Scientist: The target is the cobalamin synthesis CobW domain protein from Marinomonas mediterranea.

Target sequence: MKSEVLKIDAYIPSKPAAFSLSHHAGNIRSYCLVFDELLPEESFAYWLELMSTMRAENILRIKGIIEFKEKPDTPVIIHGVQQVVHPFVPMPEWPSEDTRSRLVVIGENLNGSEITVTFERYVGVRASLL

Starting minibinder: SEEEREERKRRMFKFMYRVMAVFQKIGGEKGVKKFKKLIREIRKVLYSKDPEKDFEKFKKKVKKYFDKIGVDFDPDD

Co-folded model of the target and the binder:
Amino acid sequence: MKSEVLKIDAYIPSKPAAFSLSHHAGNIRSYCLVFDELLPEESFAYWLELMSTMRAENILRIKGIIEFKEKPDTPVIIHGVQQVVHPFVPMPEWPSEDTRSRLVVIGENLNGSEITVTFERYVGVRASLL
Amino acid sequence: SEEEREERKRRMFKFMYRVMAVFQKIGGEKGVKKFKKLIREIRKVLYSKDPEKDFEKFKKKVKKYFDKIGVDFDPDD
Repeated sequence: MKSEVLKIDAYIPSKPAAFSLSHHAGNIRSYCLVFDELLPEESFAYWLELMSTMRAENILRIKGIIEFKEKPDTPVIIHGVQQVVHPFVPMPEWPSEDTRSRLVVIGENLNGSEITVTFERYVGVRASLL
Repeated sequence: SEEEREERKRRMFKFMYRVMAVFQKIGGEKGVKKFKKLIREIRKVLYSKDPEKDFEKFKKKVKKYFDKIGVDFDPDD
């Protein structure tokens, strides 16, 4: 079982389904995108900036641990609170054995399929919802 | 009204997707920096006193920029 023991797990859960269930009551939902390939950094940055800014009233948190095509073996921490996305924080290693890039979008009145469609269209990497 | 605000935000979002697609096709560090500036600007439009009027001004500004760099872009498409 990939563990919630790591300190970083407060940002980036390995089991996003539990987040989704716990937040349904307030129309708050958590969507975890998991990627089987490395992400293009520039396109991801475009998408992230647009989504966090234009959906600021709907998005409460964005969290992620991402590995970019341009910087292999160097996972970075992504975190954002509403419209503010903080600088990417590089990590010396993955915090767990699961080295798939993951992005969690937590928000109110979000359409999870809309998020995945726009990501796939404009970042060009297929996203799986957990 | 809340419905009007949501519809306006959807239009602005669709517009910025089109702008993003153009910058992705152009590529390069200058494009990324410019797109980030435009995102900050449209956010100000979103919360401005007259978002509809300011959005029209913003679209014209984007068209003017693309004209300057030789890119054909229809702000009303």

All structures and binding effects here come from computation rather than measurement.

The first design swaps R10->K in the binder's first helix, where arginine has no steady target contact. What happens?

Colleague: The score hardly moves. Lysine keeps the positive charge and finds no steady partner either, so the start remains the running best.

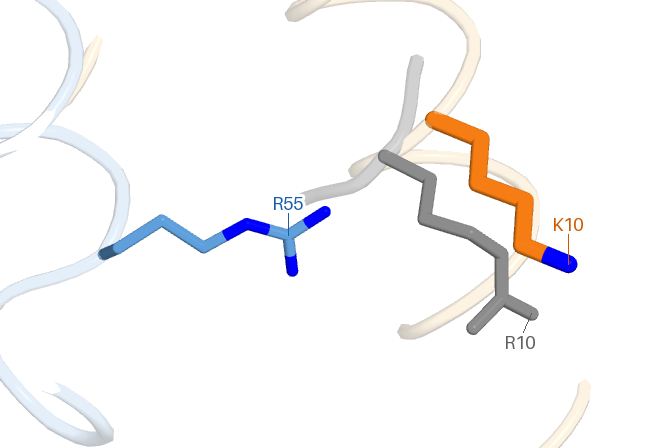
R10->K near target R55, with the old side chain gray, the new one orange and target residues blue. Only one of the repeated predictions is pictured each time, with dashes for its possible hydrogen bonds; a bond that most other predictions lack is treated as absent in the text.

Scientist: In the same helix, F13 rests against target M51, M54 and R55. What about F13->Y?

Colleague: It is predicted to be harmless, with no gain. Tyrosine keeps those contacts and adds target L50, while binder M16 loses L50 and binder Q24 loses its hydrogen bond to target S43.

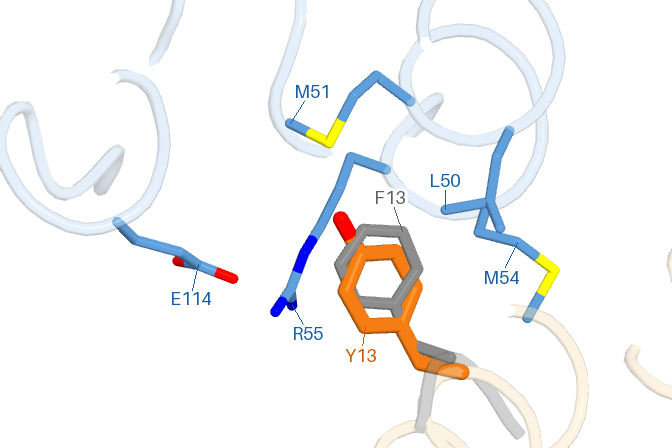
F13->Y among target L50, M51, M54 and R55.

Scientist: Y47, in the binder's second helix, only grazes target E57. And Y47->H?

Colleague: The design is level with the running best. Histidine hydrogen-bonds to E57, but that brings no evident advantage.

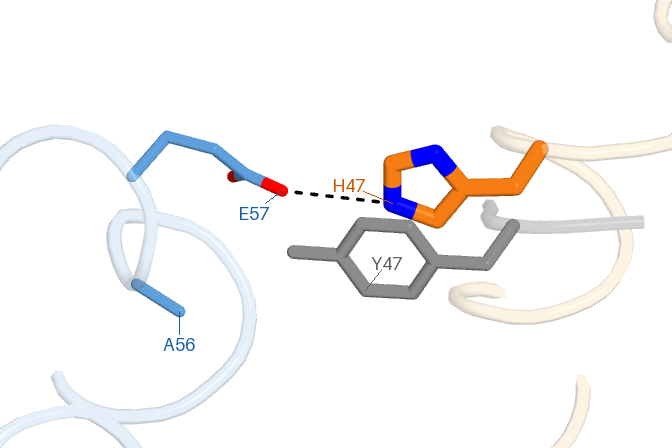
Y47->H beside target A56 and E57.

Scientist: What does F13->W do against target M51, M54 and R55?

Colleague: The score is essentially unchanged. Tryptophan holds the same partners and reaches target L50, suggesting that this patch accepts aromatic rings of different sizes.

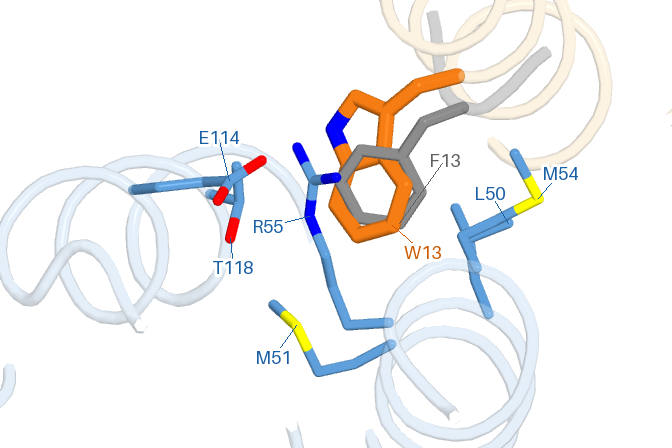
F13->W among target L50, M51, M54 and R55.

Scientist: Binder R43, in the second helix, lies against target T53. How does R43->E fare?

Colleague: It is inferior by the score. No reliable pose emerges, so contacts cannot explain it, though a shorter, negative side chain may be a poor substitute for arginine here.

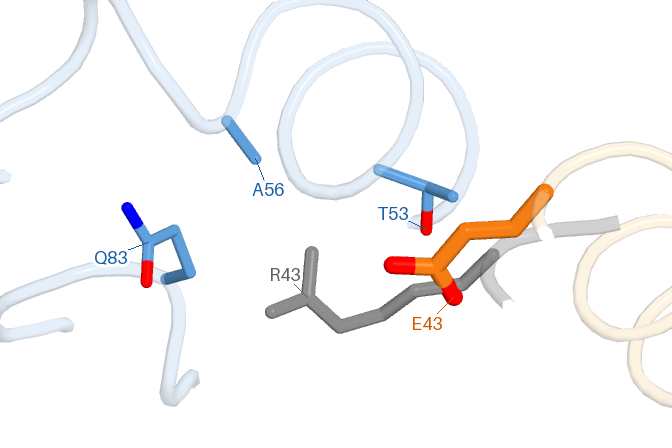
R43->E with target T53, A56 and Q83.

Scientist: And R10->E, the same reversal at a binder position with no steady partner?

Colleague: That is superior by the score and becomes the running best. E10 forms a salt bridge with target R55, so complementary charge is the likely reason. Binder Q24 also gains packing against target Y122 and loses its bond to target S43.

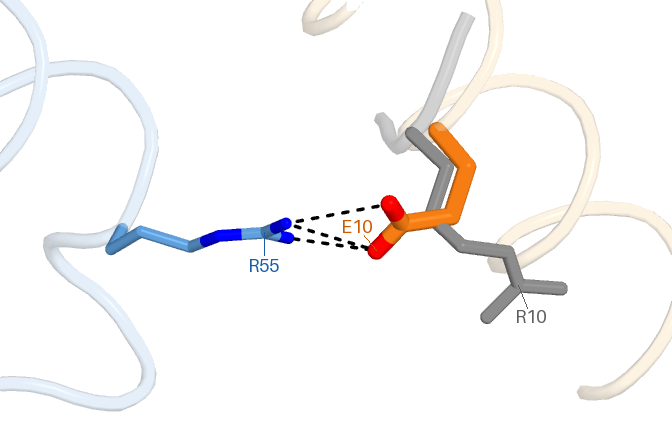
R10->E beside target R55.

Scientist: With E10 carried forward, first-helix K9 makes a salt bridge to target E57 but sits near positive target R55. What about K9->F?

Colleague: It makes little difference to the score. The pose shifts, and the ring meets target M51, M54, R55 and E114. Binder E2 and E6 bond to target N111, but the E10 salt bridge disappears, so gains and losses may cancel.

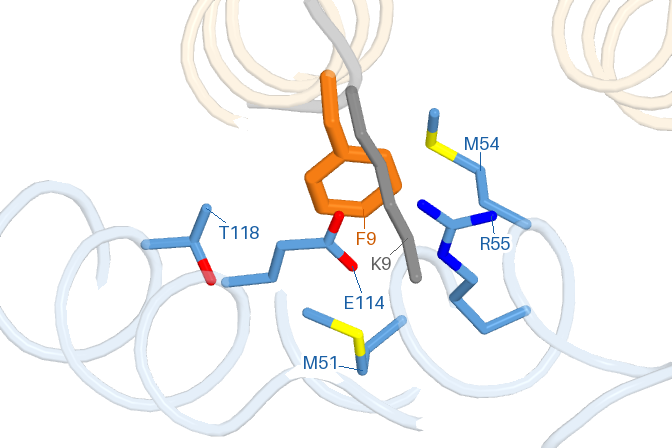
K9->F near target M51, M54, R55 and E114, with the old binder laid onto the new pose.

Scientist: M20, in the binder's first helix, nestles among target Y46, L50 and Y122. What follows from M20->T?

Colleague: The swap is predicted to be harmful. Threonine keeps only Y46, and is probably too short and polar to fill this hydrophobic space.

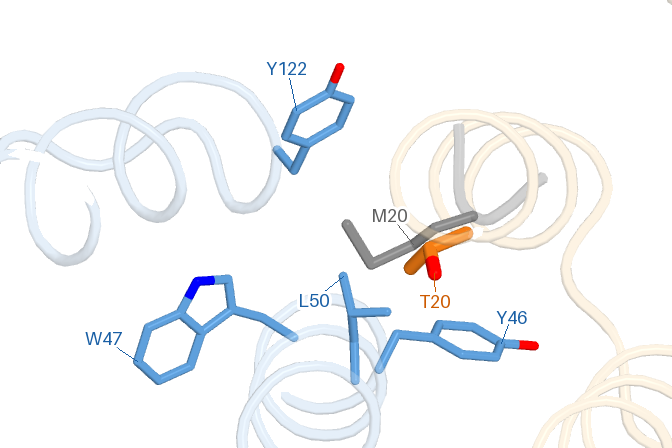
M20->T among target Y46, W47, L50 and Y122.

Scientist: Binder F13 now covers target L50, M51, M54 and R55. And F13->D?

Colleague: By the score, it is inferior. Aspartate keeps M54 and pairs with R55, but sits near negative target E114, and binder E10 loses its salt bridge. The new charge pair apparently cannot replace the ring's broad packing.

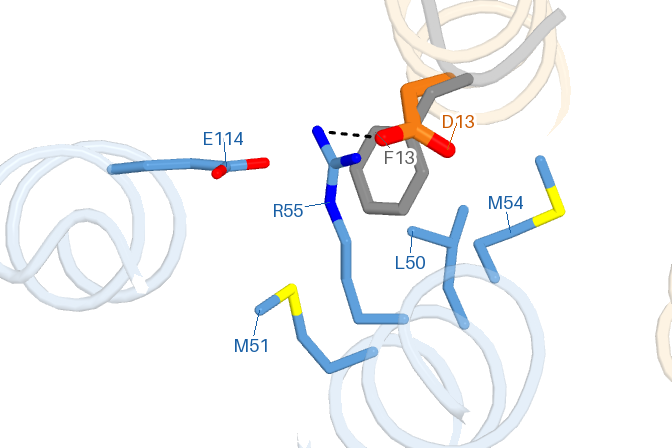
F13->D among target L50, M51, M54, R55 and E114.

Scientist: What about M20->A, where methionine touches target Y46, L50 and Y122?

Colleague: This design is inferior to the running best by the score. Alanine just brushes Y46, which supports the idea that the position needs more reach.

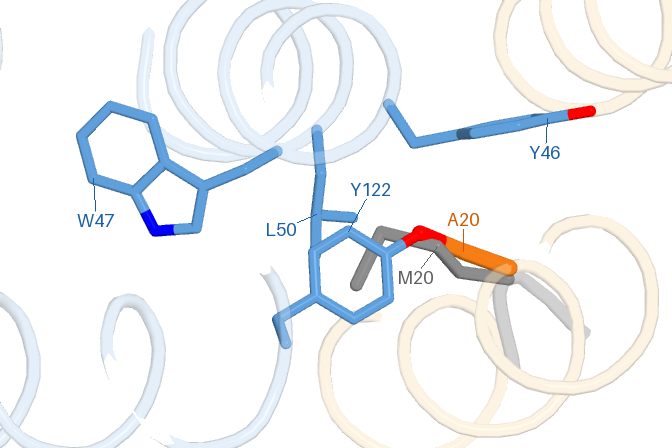
M20->A among target Y46, W47, L50 and Y122.

Scientist: In the binder's second helix, I39 contacts target E49, L50 and T53. What does I39->L do?

Colleague: It is predicted to be helpful and joins E10 in the running best. Leucine keeps those partners and adds target M54, perhaps because branching farther from the backbone fits better. Elsewhere, binder A21 meets target Y122, while binder K9 loses both its bridge to target E57 and its closeness to target R55.

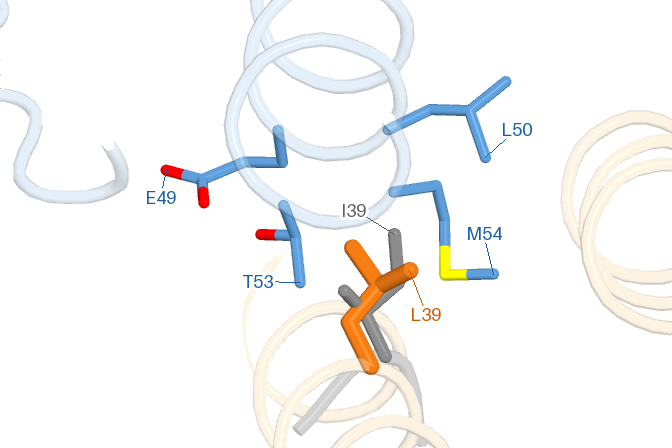
I39->L against target E49, L50, T53 and M54.

Scientist: On that background, binder M20 still touches target Y46, L50 and Y122. How about M20->F?

Colleague: The prediction is that it is harmful. The ring adds target W47, but binder A21 and Q24 lose packing against Y122, and Q24 against Y46 too. A rigid ring may crowd its neighbours off the surface.

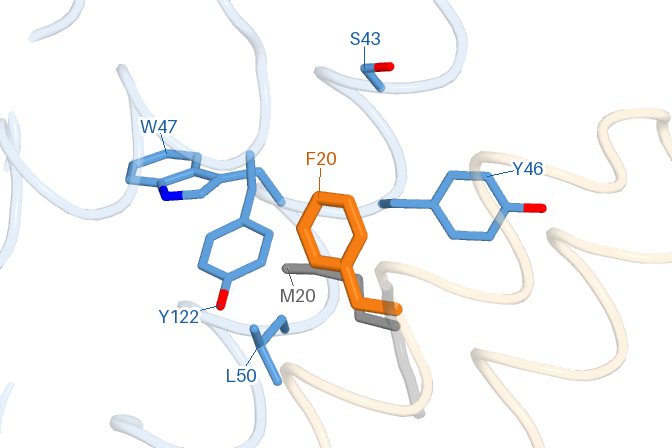
M20->F among target Y46, W47, L50 and Y122.

Scientist: And M20->L, among those same partners of methionine?

Colleague: That one is predicted to be harmless, though the running best keeps methionine. Leucine preserves contact with target Y46, L50 and Y122, so a medium-sized, nonaromatic hydrophobe seems to suit the space.

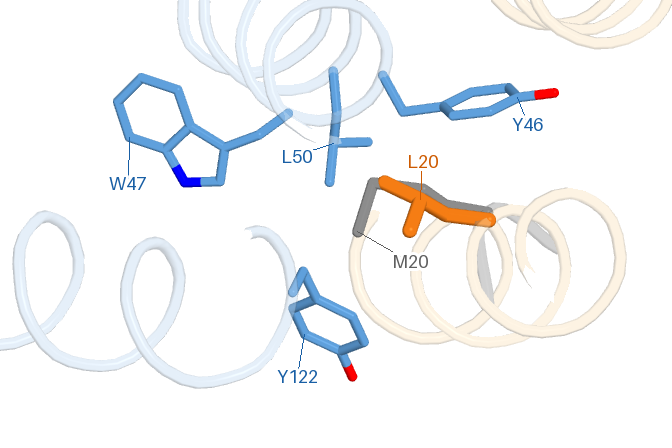
M20->L among target Y46, W47, L50 and Y122.

Scientist: Binder L39 spans target E49, L50, T53 and M54. What happens with L39->H?

Colleague: The design is far inferior by the score. Its pose is too uncertain to read contacts from, but a polar ring plausibly sits badly beside hydrophobic L50 and M54.

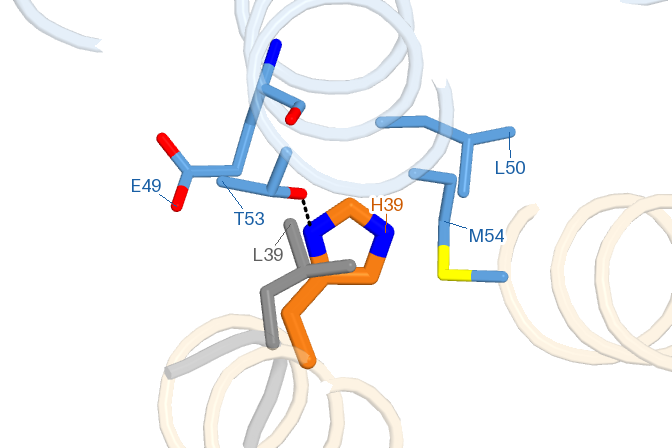
L39->H with target E49, L50, T53 and M54.

Scientist: What does M20->Y do in methionine's place between target Y46, L50 and Y122?

Colleague: It is predicted to be very harmful. Tyrosine adds target W47 and hydrogen-bonds to the target backbone at S43 and Y122, yet binder A21 and Q24 lose packing as they do with phenylalanine. Crowding and the cost of burying a hydroxyl may outweigh the new bonds.

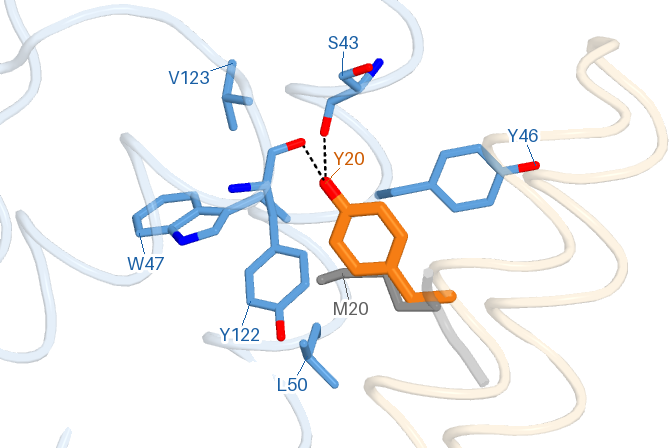
M20->Y among target S43, Y46, W47, L50 and Y122.

Scientist: M16, in the binder's first helix, now leans on target M54. And M16->F?

Colleague: The score marks it as inferior. Phenylalanine touches target L50 instead, and the backbone of binder G31 loses a hydrogen bond to target Y46. The ring may fit less easily than flexible methionine.

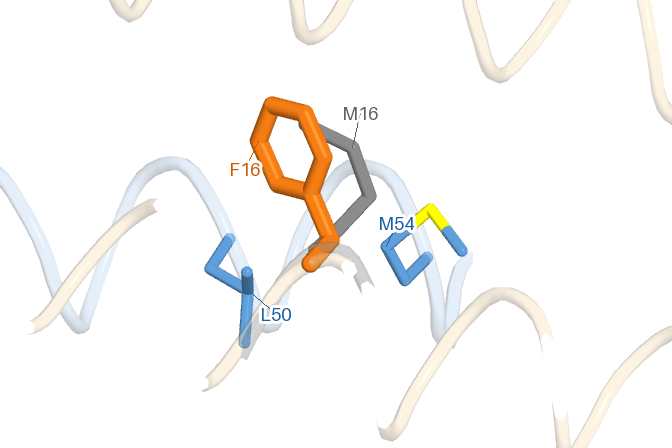
M16->F beside target L50 and M54.

Scientist: One turn earlier, binder M12 only skims target M54. What about M12->V?

Colleague: It ties with the running best, more or less, and is not kept. Valine settles against M54 while binder I42 loses that contact, possibly an even trade.

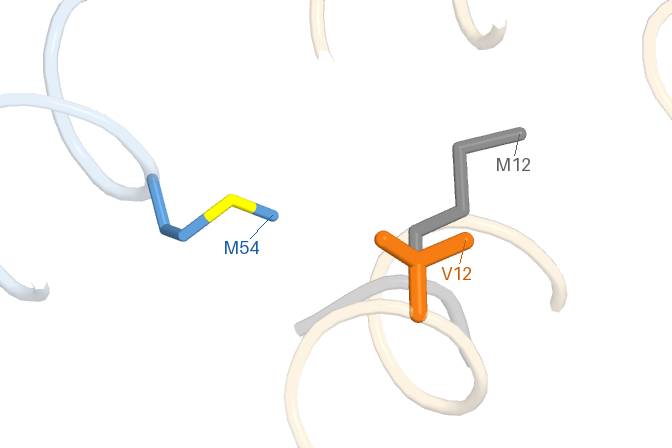
M12->V beside target M54.

Scientist: Binder R43 now hydrogen-bonds to target Q83 and the backbone of target T53, and forms a salt bridge with target E57. How does R43->K fare?

Colleague: It is predicted to be harmful. Lysine keeps only the Q83 bond, although binder K9 regains E57. Positive charge alone seems insufficient, probably because arginine's longer, forked side chain can engage several partners at once.

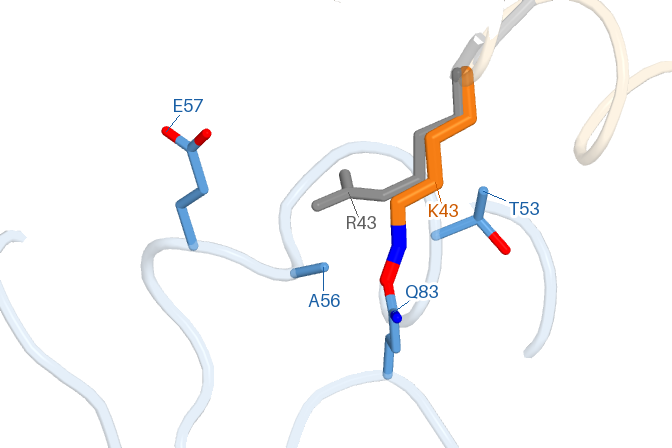
R43->K with target T53, A56, E57 and Q83.

Scientist: Y17, in the binder's first helix, lies against target T118 and Y122. What about Y17->L?

Colleague: It is far superior by the score and becomes the running best. Leucine keeps Y122 and trades T118 for target L50, while binder R43 loses its hydrogen bond to target Q83. A compact hydrophobe may sit better here, though the contacts alone hardly explain so large a gain.

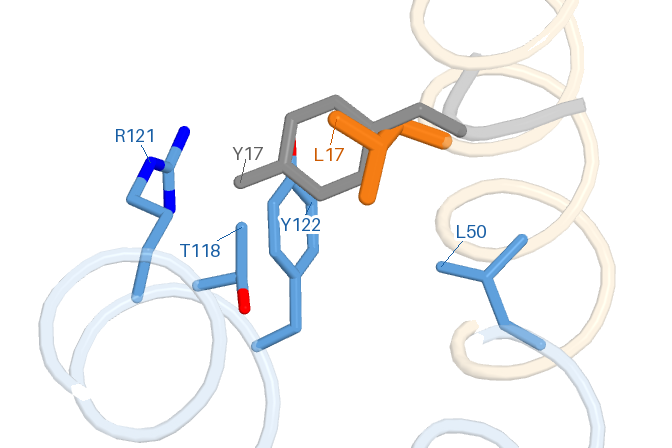
Y17->L among target L50, T118, R121 and Y122.

Scientist: Which design is best overall?

Colleague: The one carrying R10->E + Y17->L + I39->L. It is far superior to the start by the score, and its interface is predicted with confidence.

Its sequence: SEEEREERKERMFKFMLRVMAVFQKIGGEKGVKKFKKLLREIRKVLYSKDPEKDFEKFKKKVKKYFDKIGVDFDPDD

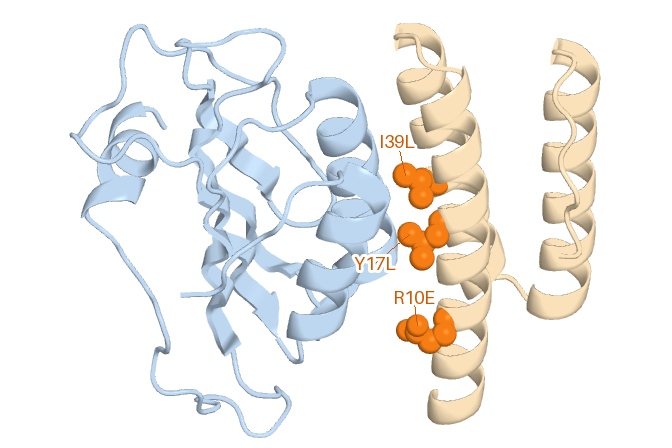
The final complex, with the target pale blue, the binder pale orange and side chains that differ from the start as orange spheres.

Scientist: So what does this target want from a binder?

Colleague: The predictions favor two helices covering the hydrophobic surface formed by target Y46, L50, M51, M54 and Y122. On the binder, that means an aromatic ring at 13, leucine at 17 and 39, methionine or leucine at 20, and methionine over phenylalanine at 16. Binder F23, Q24, V32 and F35 also gather around target Y46, though no swap tests them. Around that core, the predictions favor glutamate at 10, facing target R55, and arginine at 43, reaching target T53 and E57.

They argue against aspartate at binder position 13, histidine at 39, glutamate or lysine at 43, and both small and aromatic side chains at 20. Added contacts are no guarantee of better predicted binding, especially when neighbouring residues lose theirs.